# Nanobody design against nucleoid-associated protein HMPREF9083_0280

Target, a bacterial protein: MFGNKAQMQNMLKKAKKMQEEMQKMQDELRQKTVDVSVGGGAVSLSMSGDKLITSLKISKDAINPDDSEMLEDLITTAVNEASKKADEMIAQGMSKVTGGLGLPGGMF

Starting nanobody (both chains are numbered sequentially): EVQLVESGGGLVQAGGSLRLSCAASGSTVSNSGVGWYRQAPGKQRVVVASISKSGSIFYSNSVKGRFTISRDNAKNTVYLQMNSLKPEDTAVYYCWLFPQPGPDYWGQGTQVTVSS

Here is the predicted structure of the unmutated complex.
Amino acid sequence: MFGNKAQMQNMLKKAKKMQEEMQKMQDELRQKTVDVSVGGGAVSLSMSGDKLITSLKISKDAINPDDSEMLEDLITTAVNEASKKADEMIAQGMSKVTGGLGLPGGMF
Amino acid sequence: EVQLVESGGGLVQAGGSLRLSCAASGSTVSNSGVGWYRQAPGKQRVVVASISKSGSIFYSNSVKGRFTISRDNAKNTVYLQMNSLKPEDTAVYYCWLFPQPGPDYWGQGTQVTVSS
């Protein structure tokens, strides 16, 4: 049977393990990318978990030299949607770590 | 909440015409980019025609001179008049709405089949 001292040491080991798993997951998610496509592929963008744009491709069929406004708006939308997807990827990955340790989902 | 309902697709012989309609609800076509895209079997969805928020009109090279995009702000509806249809125009045609800022929206698609 565990005493108070052994119970506290076991809790500290669990907390350290959780911290290590959270850091490992965060490092993995930094390298993963999310992809978005707006305008049916007119603008395609990849973003890493660190919020860096890793690729941006623009279809020539979406470029009208007399109307840059639509292209600007498509790019803005693609960046914002990728940022949202990256946040969702991080949240889902971190929820897996906290849920696997028995923590309430609403506490993270 | 934003819905786009396409109609007007069908089977037509080469050289024929069709008029596609896209009724929008939940957002307005007058303050939005609007367009038509198509997806042939096994291919990527590509732009056919669009009207920017400022009113600038774009056509892909494959449809220039044959297709005309328009919108009717009072009916909140976007149209694609397709003339001189070719078998290569066979695809599912999707209505596209880009109200900005925010995401773009798509209809469910209407099939256009052009027989030789």

Every structure and binding effect described here is computed, and however plausible, none has been measured.

## The CDR3 and CDR2 loops

Q: What does W96V, at the base of CDR3, do to the starting design?

A: Predicted affinity decreases. Valine is much smaller than tryptophan, but neither version has a reliable pose, so contacts cannot explain the drop. The starting design remains the reference, the best so far against which each candidate is compared.

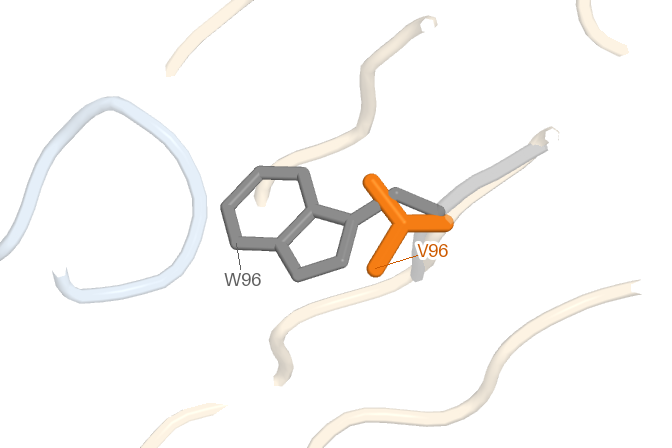
W96V, with the old binder laid onto the new pose, the old side chain gray and the new one orange; target residues, blue in close-ups, are too distant to be drawn. Dashes in these pictures mark polar contacts in a single prediction; a bond that most other predictions lack is treated as absent in the text.

Q: How does S54N in CDR2 fare?

A: Predicted binding is essentially unchanged. One small polar side chain replaces another, and the model still cannot place the nanobody with confidence. S54 stays.

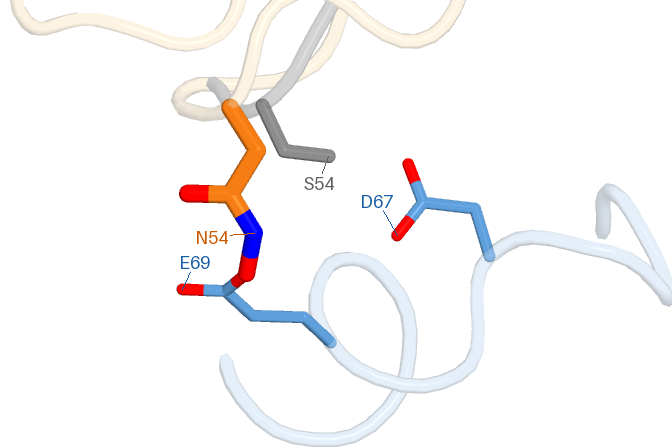
S54N with target D67 and E69.

Q: What about S52K, in the same loop?

A: This candidate comes out behind in the prediction. Lysine adds length and positive charge, but with both poses uncertain the cause is unclear. S52 is kept.

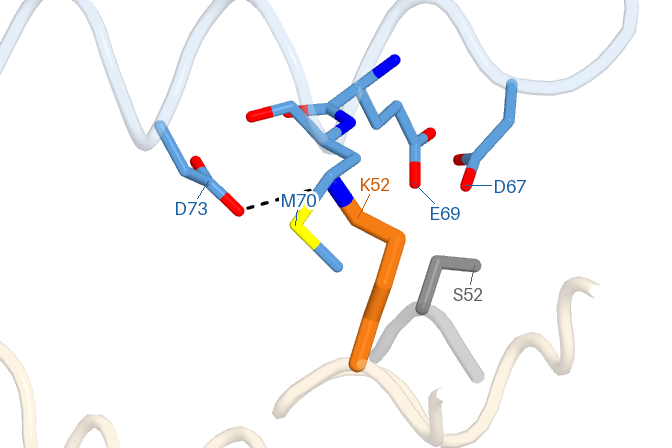
S52K with target D67, E69, M70 and D73.

Q: What happens with P103Q in CDR3?

A: Predicted binding is reduced, so P103 stays. Removing proline may loosen the loop, although there is no dependable pose against which to check that idea.

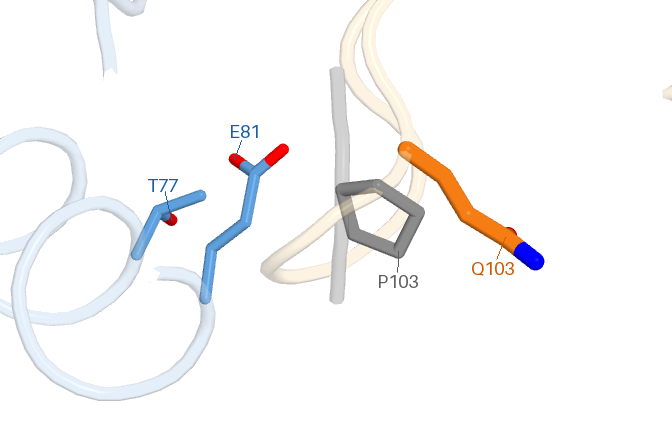
P103Q with target T77 and E81.

## Position 104 of CDR3

Q: What is the effect of D104Q?

A: Predicted affinity stays about level, and the mutation is not kept. A defined pose does appear, with Q104 resting against target V38 and hydrogen bonding to the backbone of target S37 and G39. Plausible contacts alone do not guarantee a better prediction.

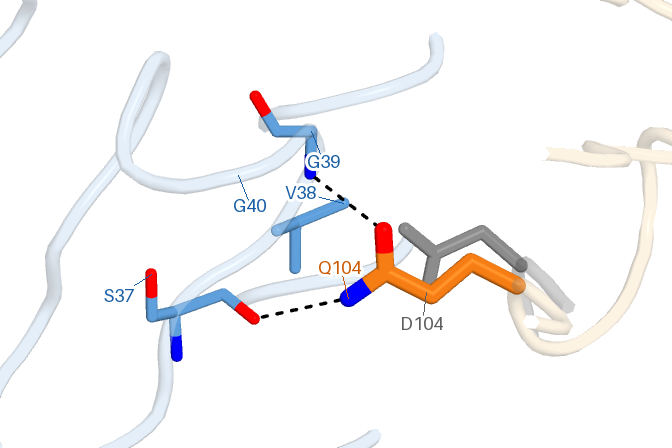
D104Q with target S37, V38, G39 and G40.

Q: And D104E?

A: Predicted affinity increases greatly, and this candidate becomes the reference. Where the aspartate version had no settled pose, E104 lies against target V38 and hydrogen bonds to the backbone of target G39.

Glutamate's extra methylene plausibly supplies the reach. Glutamine is equally long and brought no gain, so the carboxylate probably matters too, perhaps as a stronger acceptor for a backbone NH.

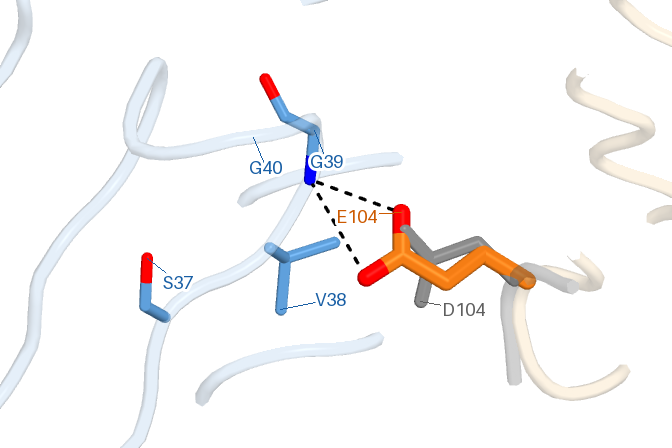
D104E with target S37, V38, G39 and G40.

Q: Where does E104L lead?

A: The candidate falls far behind in the prediction. The contacts with target V38 and G39 give way to an uncertain pose. Leucine could suit a valine neighbour, but its side chain cannot hydrogen bond, which suggests that the polar tip is important. E104 is retained.

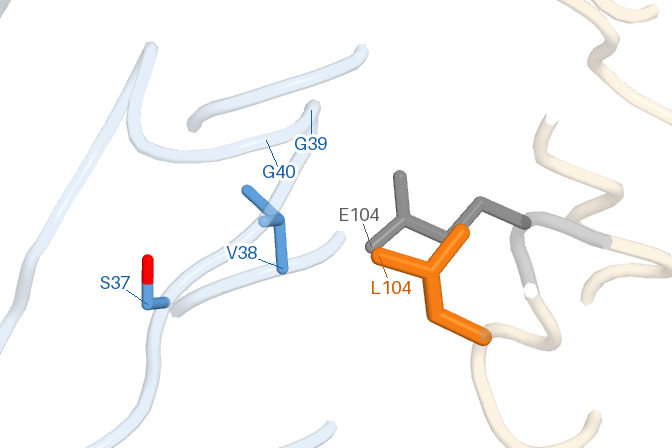
E104L with target S37, V38, G39 and G40.

## Side chains across the three CDRs

Q: How does S54Y in CDR2 compare with the reference?

A: Predicted binding hardly moves. S54 hydrogen bonds to target E69, whereas tyrosine leans on target E69 and D73 and hydrogen bonds to D73. Meanwhile, binder K53 loses its packing against E69 and its salt bridge to D73. Gains and losses appear to cancel, and serine stays.

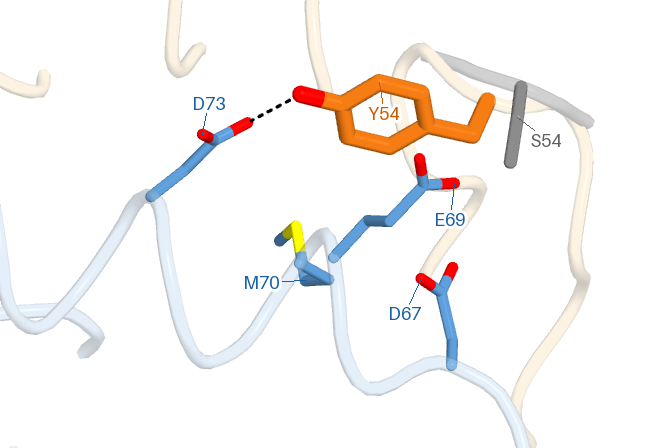
S54Y with target D67, E69, M70 and D73.

Q: What does F98Y do in CDR3?

A: It is expected to reduce affinity sharply and is set aside. F98 sits against M70, D73, L74 and T77 on a target helix, while the tyrosine version has no reliable pose. This largely nonpolar patch may offer the added hydroxyl neither room nor a partner.

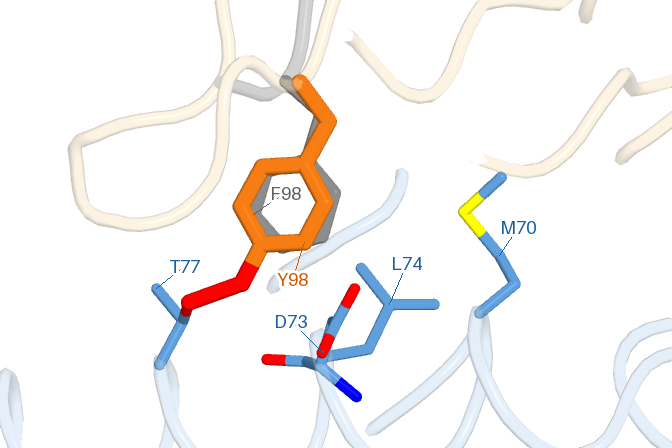
F98Y with target M70, D73, L74 and T77.

Q: What follows from F58G in CDR2?

A: Predicted affinity decreases, so F58 remains. Its ring covers target A62, I63 and N64, while glycine only grazes N64. Binder S52 and S56 also lose their hydrogen bonds to target D67, and binder Y37 leaves target G40. The ring may help seat CDR2, and a new contact between binder W106 and target G39 does not make up for it.

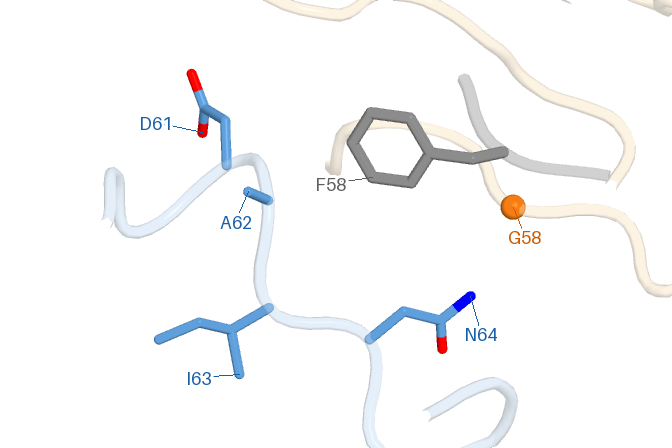
F58G with target D61, A62, I63 and N64.

Q: How does G33S in CDR1 turn out?

A: Predicted binding is reduced, and glycine is kept. G33 only brushes target M70, and serine makes fuller contact with it. However, binder F98 loses its own contact with M70, while binder W106 gains one with target G39. Even a small side chain here may crowd the packing around the methionine.

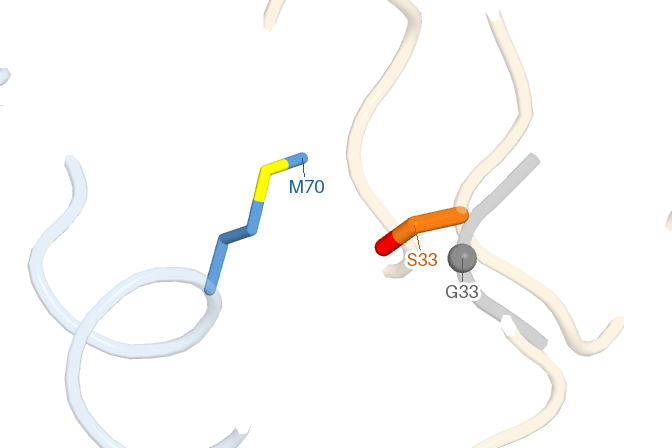
G33S with target M70.

Q: What does P103R bring to CDR3?

A: Predicted affinity decreases steeply, and proline stays. P103 lightly touches target T77 and E81, but arginine finds no lasting partner, even with the acidic E81 nearby.

Binder Q100 loses its contacts with target D73 and T77, and binder K53 no longer rests against target E69. Binder V47, W96 and P101 pick up contacts instead, suggesting a shifted fit. Since glutamine also fared worse here, proline probably serves to shape the loop.

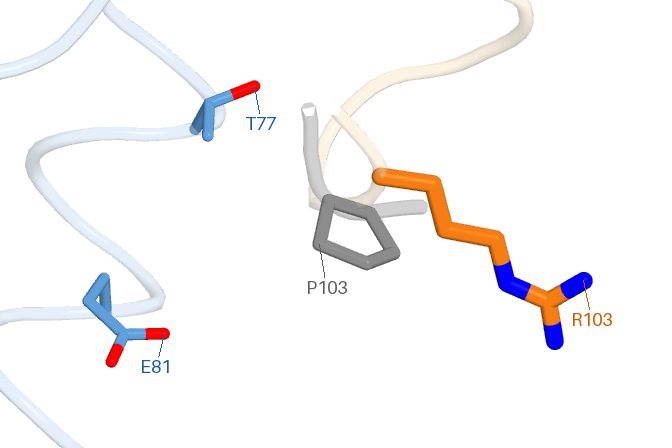
P103R with target T77 and E81.

## CDR2 and the adjoining CDR3 surface

Q: What is the result of S56A in CDR2?

A: Predicted binding is about the same, and the reference stands. S56 touches target D67 and hydrogen bonds to it, while alanine keeps only the touch. That bond seems to contribute little, perhaps because water can replace it.

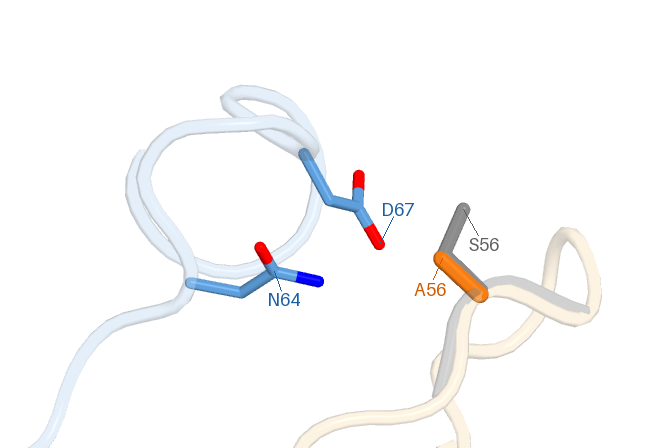
S56A with target N64 and D67.

Q: And S56N at the same position?

A: The prediction puts it level with the reference, so S56 stays. Asparagine preserves both the packing and the hydrogen bond with target D67. This position appears to tolerate several small side chains.

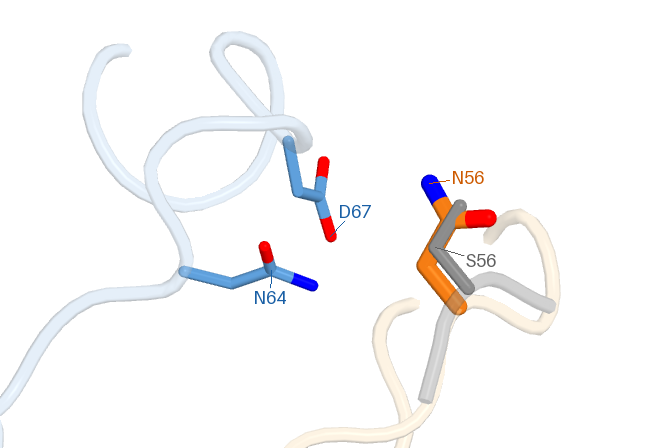
S56N with target N64 and D67.

Q: What does K53R in CDR2 change?

A: Predicted binding is improved, making this candidate the new reference. K53 already forms salt bridges with target E69 and D73 and lies against E69. Arginine keeps all of this and also lies against D73, and binder S52 and the S54 backbone gain hydrogen bonds to E69.

Farther away, binder W96 meets target G39, while binder Y37 loses its contact with target G40 and binder G102 its hydrogen bond to target T77. The broad guanidinium group probably spans the acidic pair better than lysine's amine does.

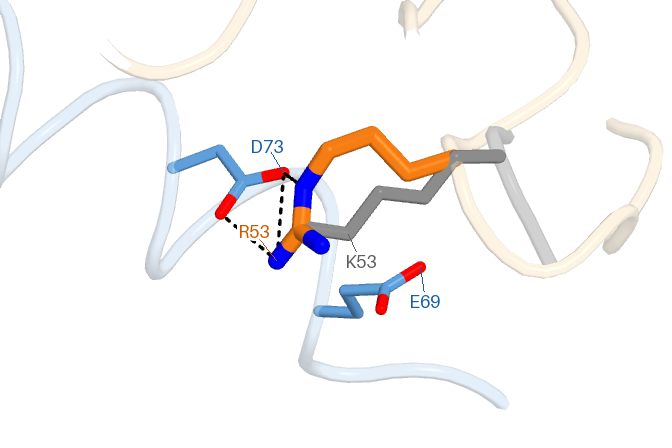
K53R with target E69 and D73.

Q: How does S52V in CDR2 perform?

A: It comes out far behind in the prediction, and serine is retained. S52 hydrogen bonds to target E69, whereas the valine version cannot be placed confidently. Valine removes the hydroxyl and adds nonpolar bulk beside a charged group. Together with the earlier lysine result, this suggests a need for something both small and polar.

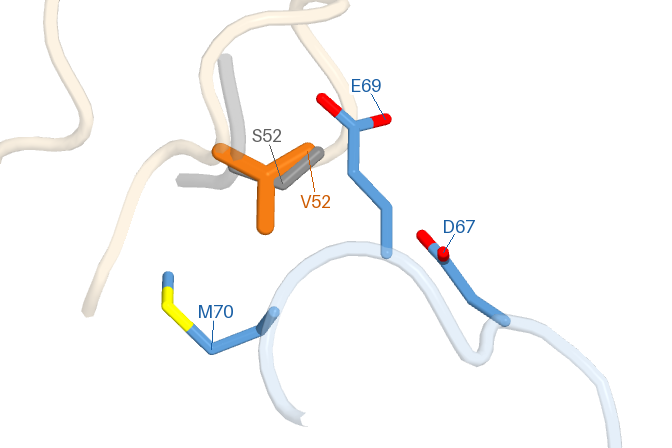
S52V with target D67, E69 and M70.

Q: What is the outcome of F98L in CDR3?

A: The mutation is expected to enhance affinity and is carried into the reference. In the preceding pose, F98 touches target V38, M70, D73, L74 and T77. Leucine keeps the contacts with D73, L74 and T77, and binder W106 leaves target G40.

In exchange, binder Q100 hydrogen bonds to the backbone of target D73, the binder G102 backbone regains its bond to target T77, and binder P103 settles against target E81. A smaller nonpolar side chain may let CDR3 lie closer to the helix, which would also fit the poor prediction for the larger tyrosine.

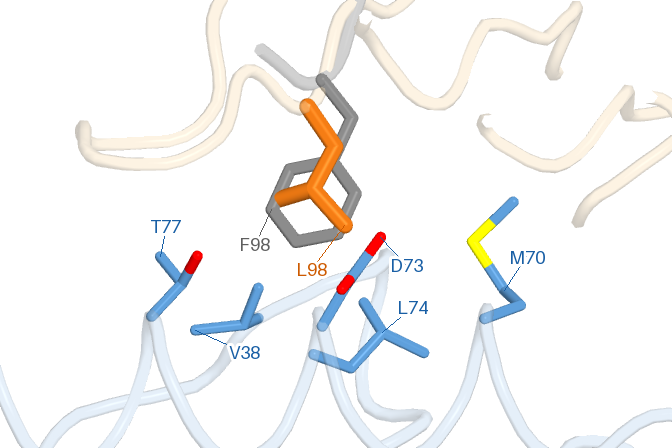
F98L with target V38, M70, D73, L74 and T77.

Q: What does S50T in CDR2 do?

A: Predicted affinity shows no clear change, so S50 stays. Serine and threonine both just skim target M70, and the added methyl group appears to find little to do.

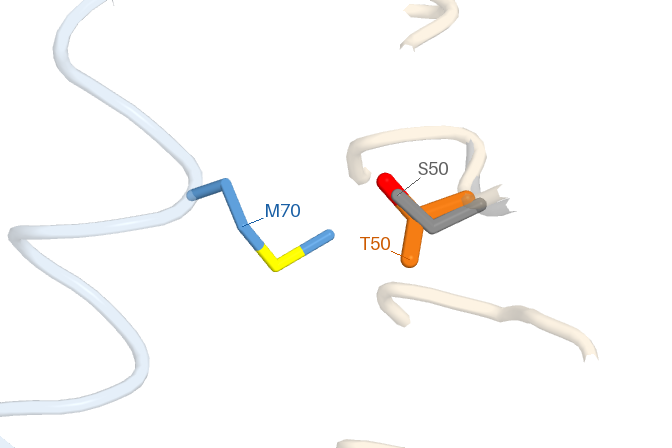
S50T with target M70.

## What this target wants from a binder

The best design overall is K53R+F98L+D104E. It comes out far ahead of the start in the prediction and has a confidently modelled interface.

Its sequence: EVQLVESGGGLVQAGGSLRLSCAASGSTVSNSGVGWYRQAPGKQRVVVASISRSGSIFYSNSVKGRFTISRDNAKNTVYLQMNSLKPEDTAVYYCWLLPQPGPEYWGQGTQVTVSS

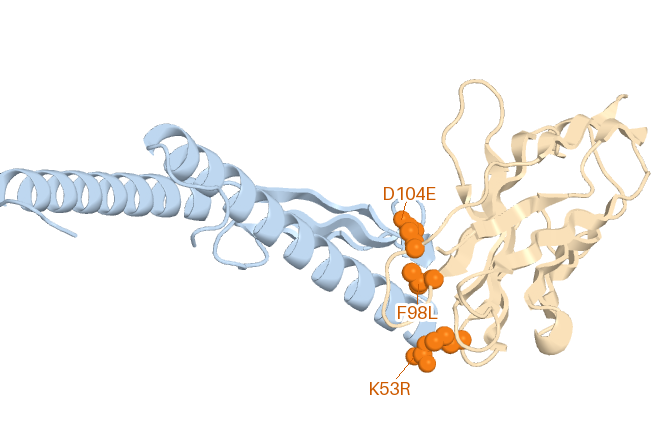
The final complex, with the target pale blue, the binder pale orange and the side chains changed by K53R+F98L+D104E as orange spheres.

At the end of the target strand, around V38 and G39, the predictions favor glutamate at binder position 104, which combines reach with a charged hydrogen bond acceptor. Binder Y37, from the framework, also bonds to the G39 backbone.

At the acidic target residues D67, E69 and D73, they favor arginine at binder position 53, flanked by small hydrogen bond donors. Binder S52 is sensitive to replacement, while positions 54 and 56 are more forgiving.

Along the target helix, they favor nonpolar side chains of suitable size: binder W96 against target M70 and L74, and the compact binder L98 against target D73, L74 and T77. Binder Q100 and G102 add hydrogen bonds, and P103 probably holds the loop's shape.

In the binder, the predictions argue against leucine at 104, tyrosine at 98, valine or lysine at 52, and the loss of P103. They also disfavor shrinking W96, adding a side chain at G33, or stripping the ring from F58, even though F58 is not among the final design's main contacts.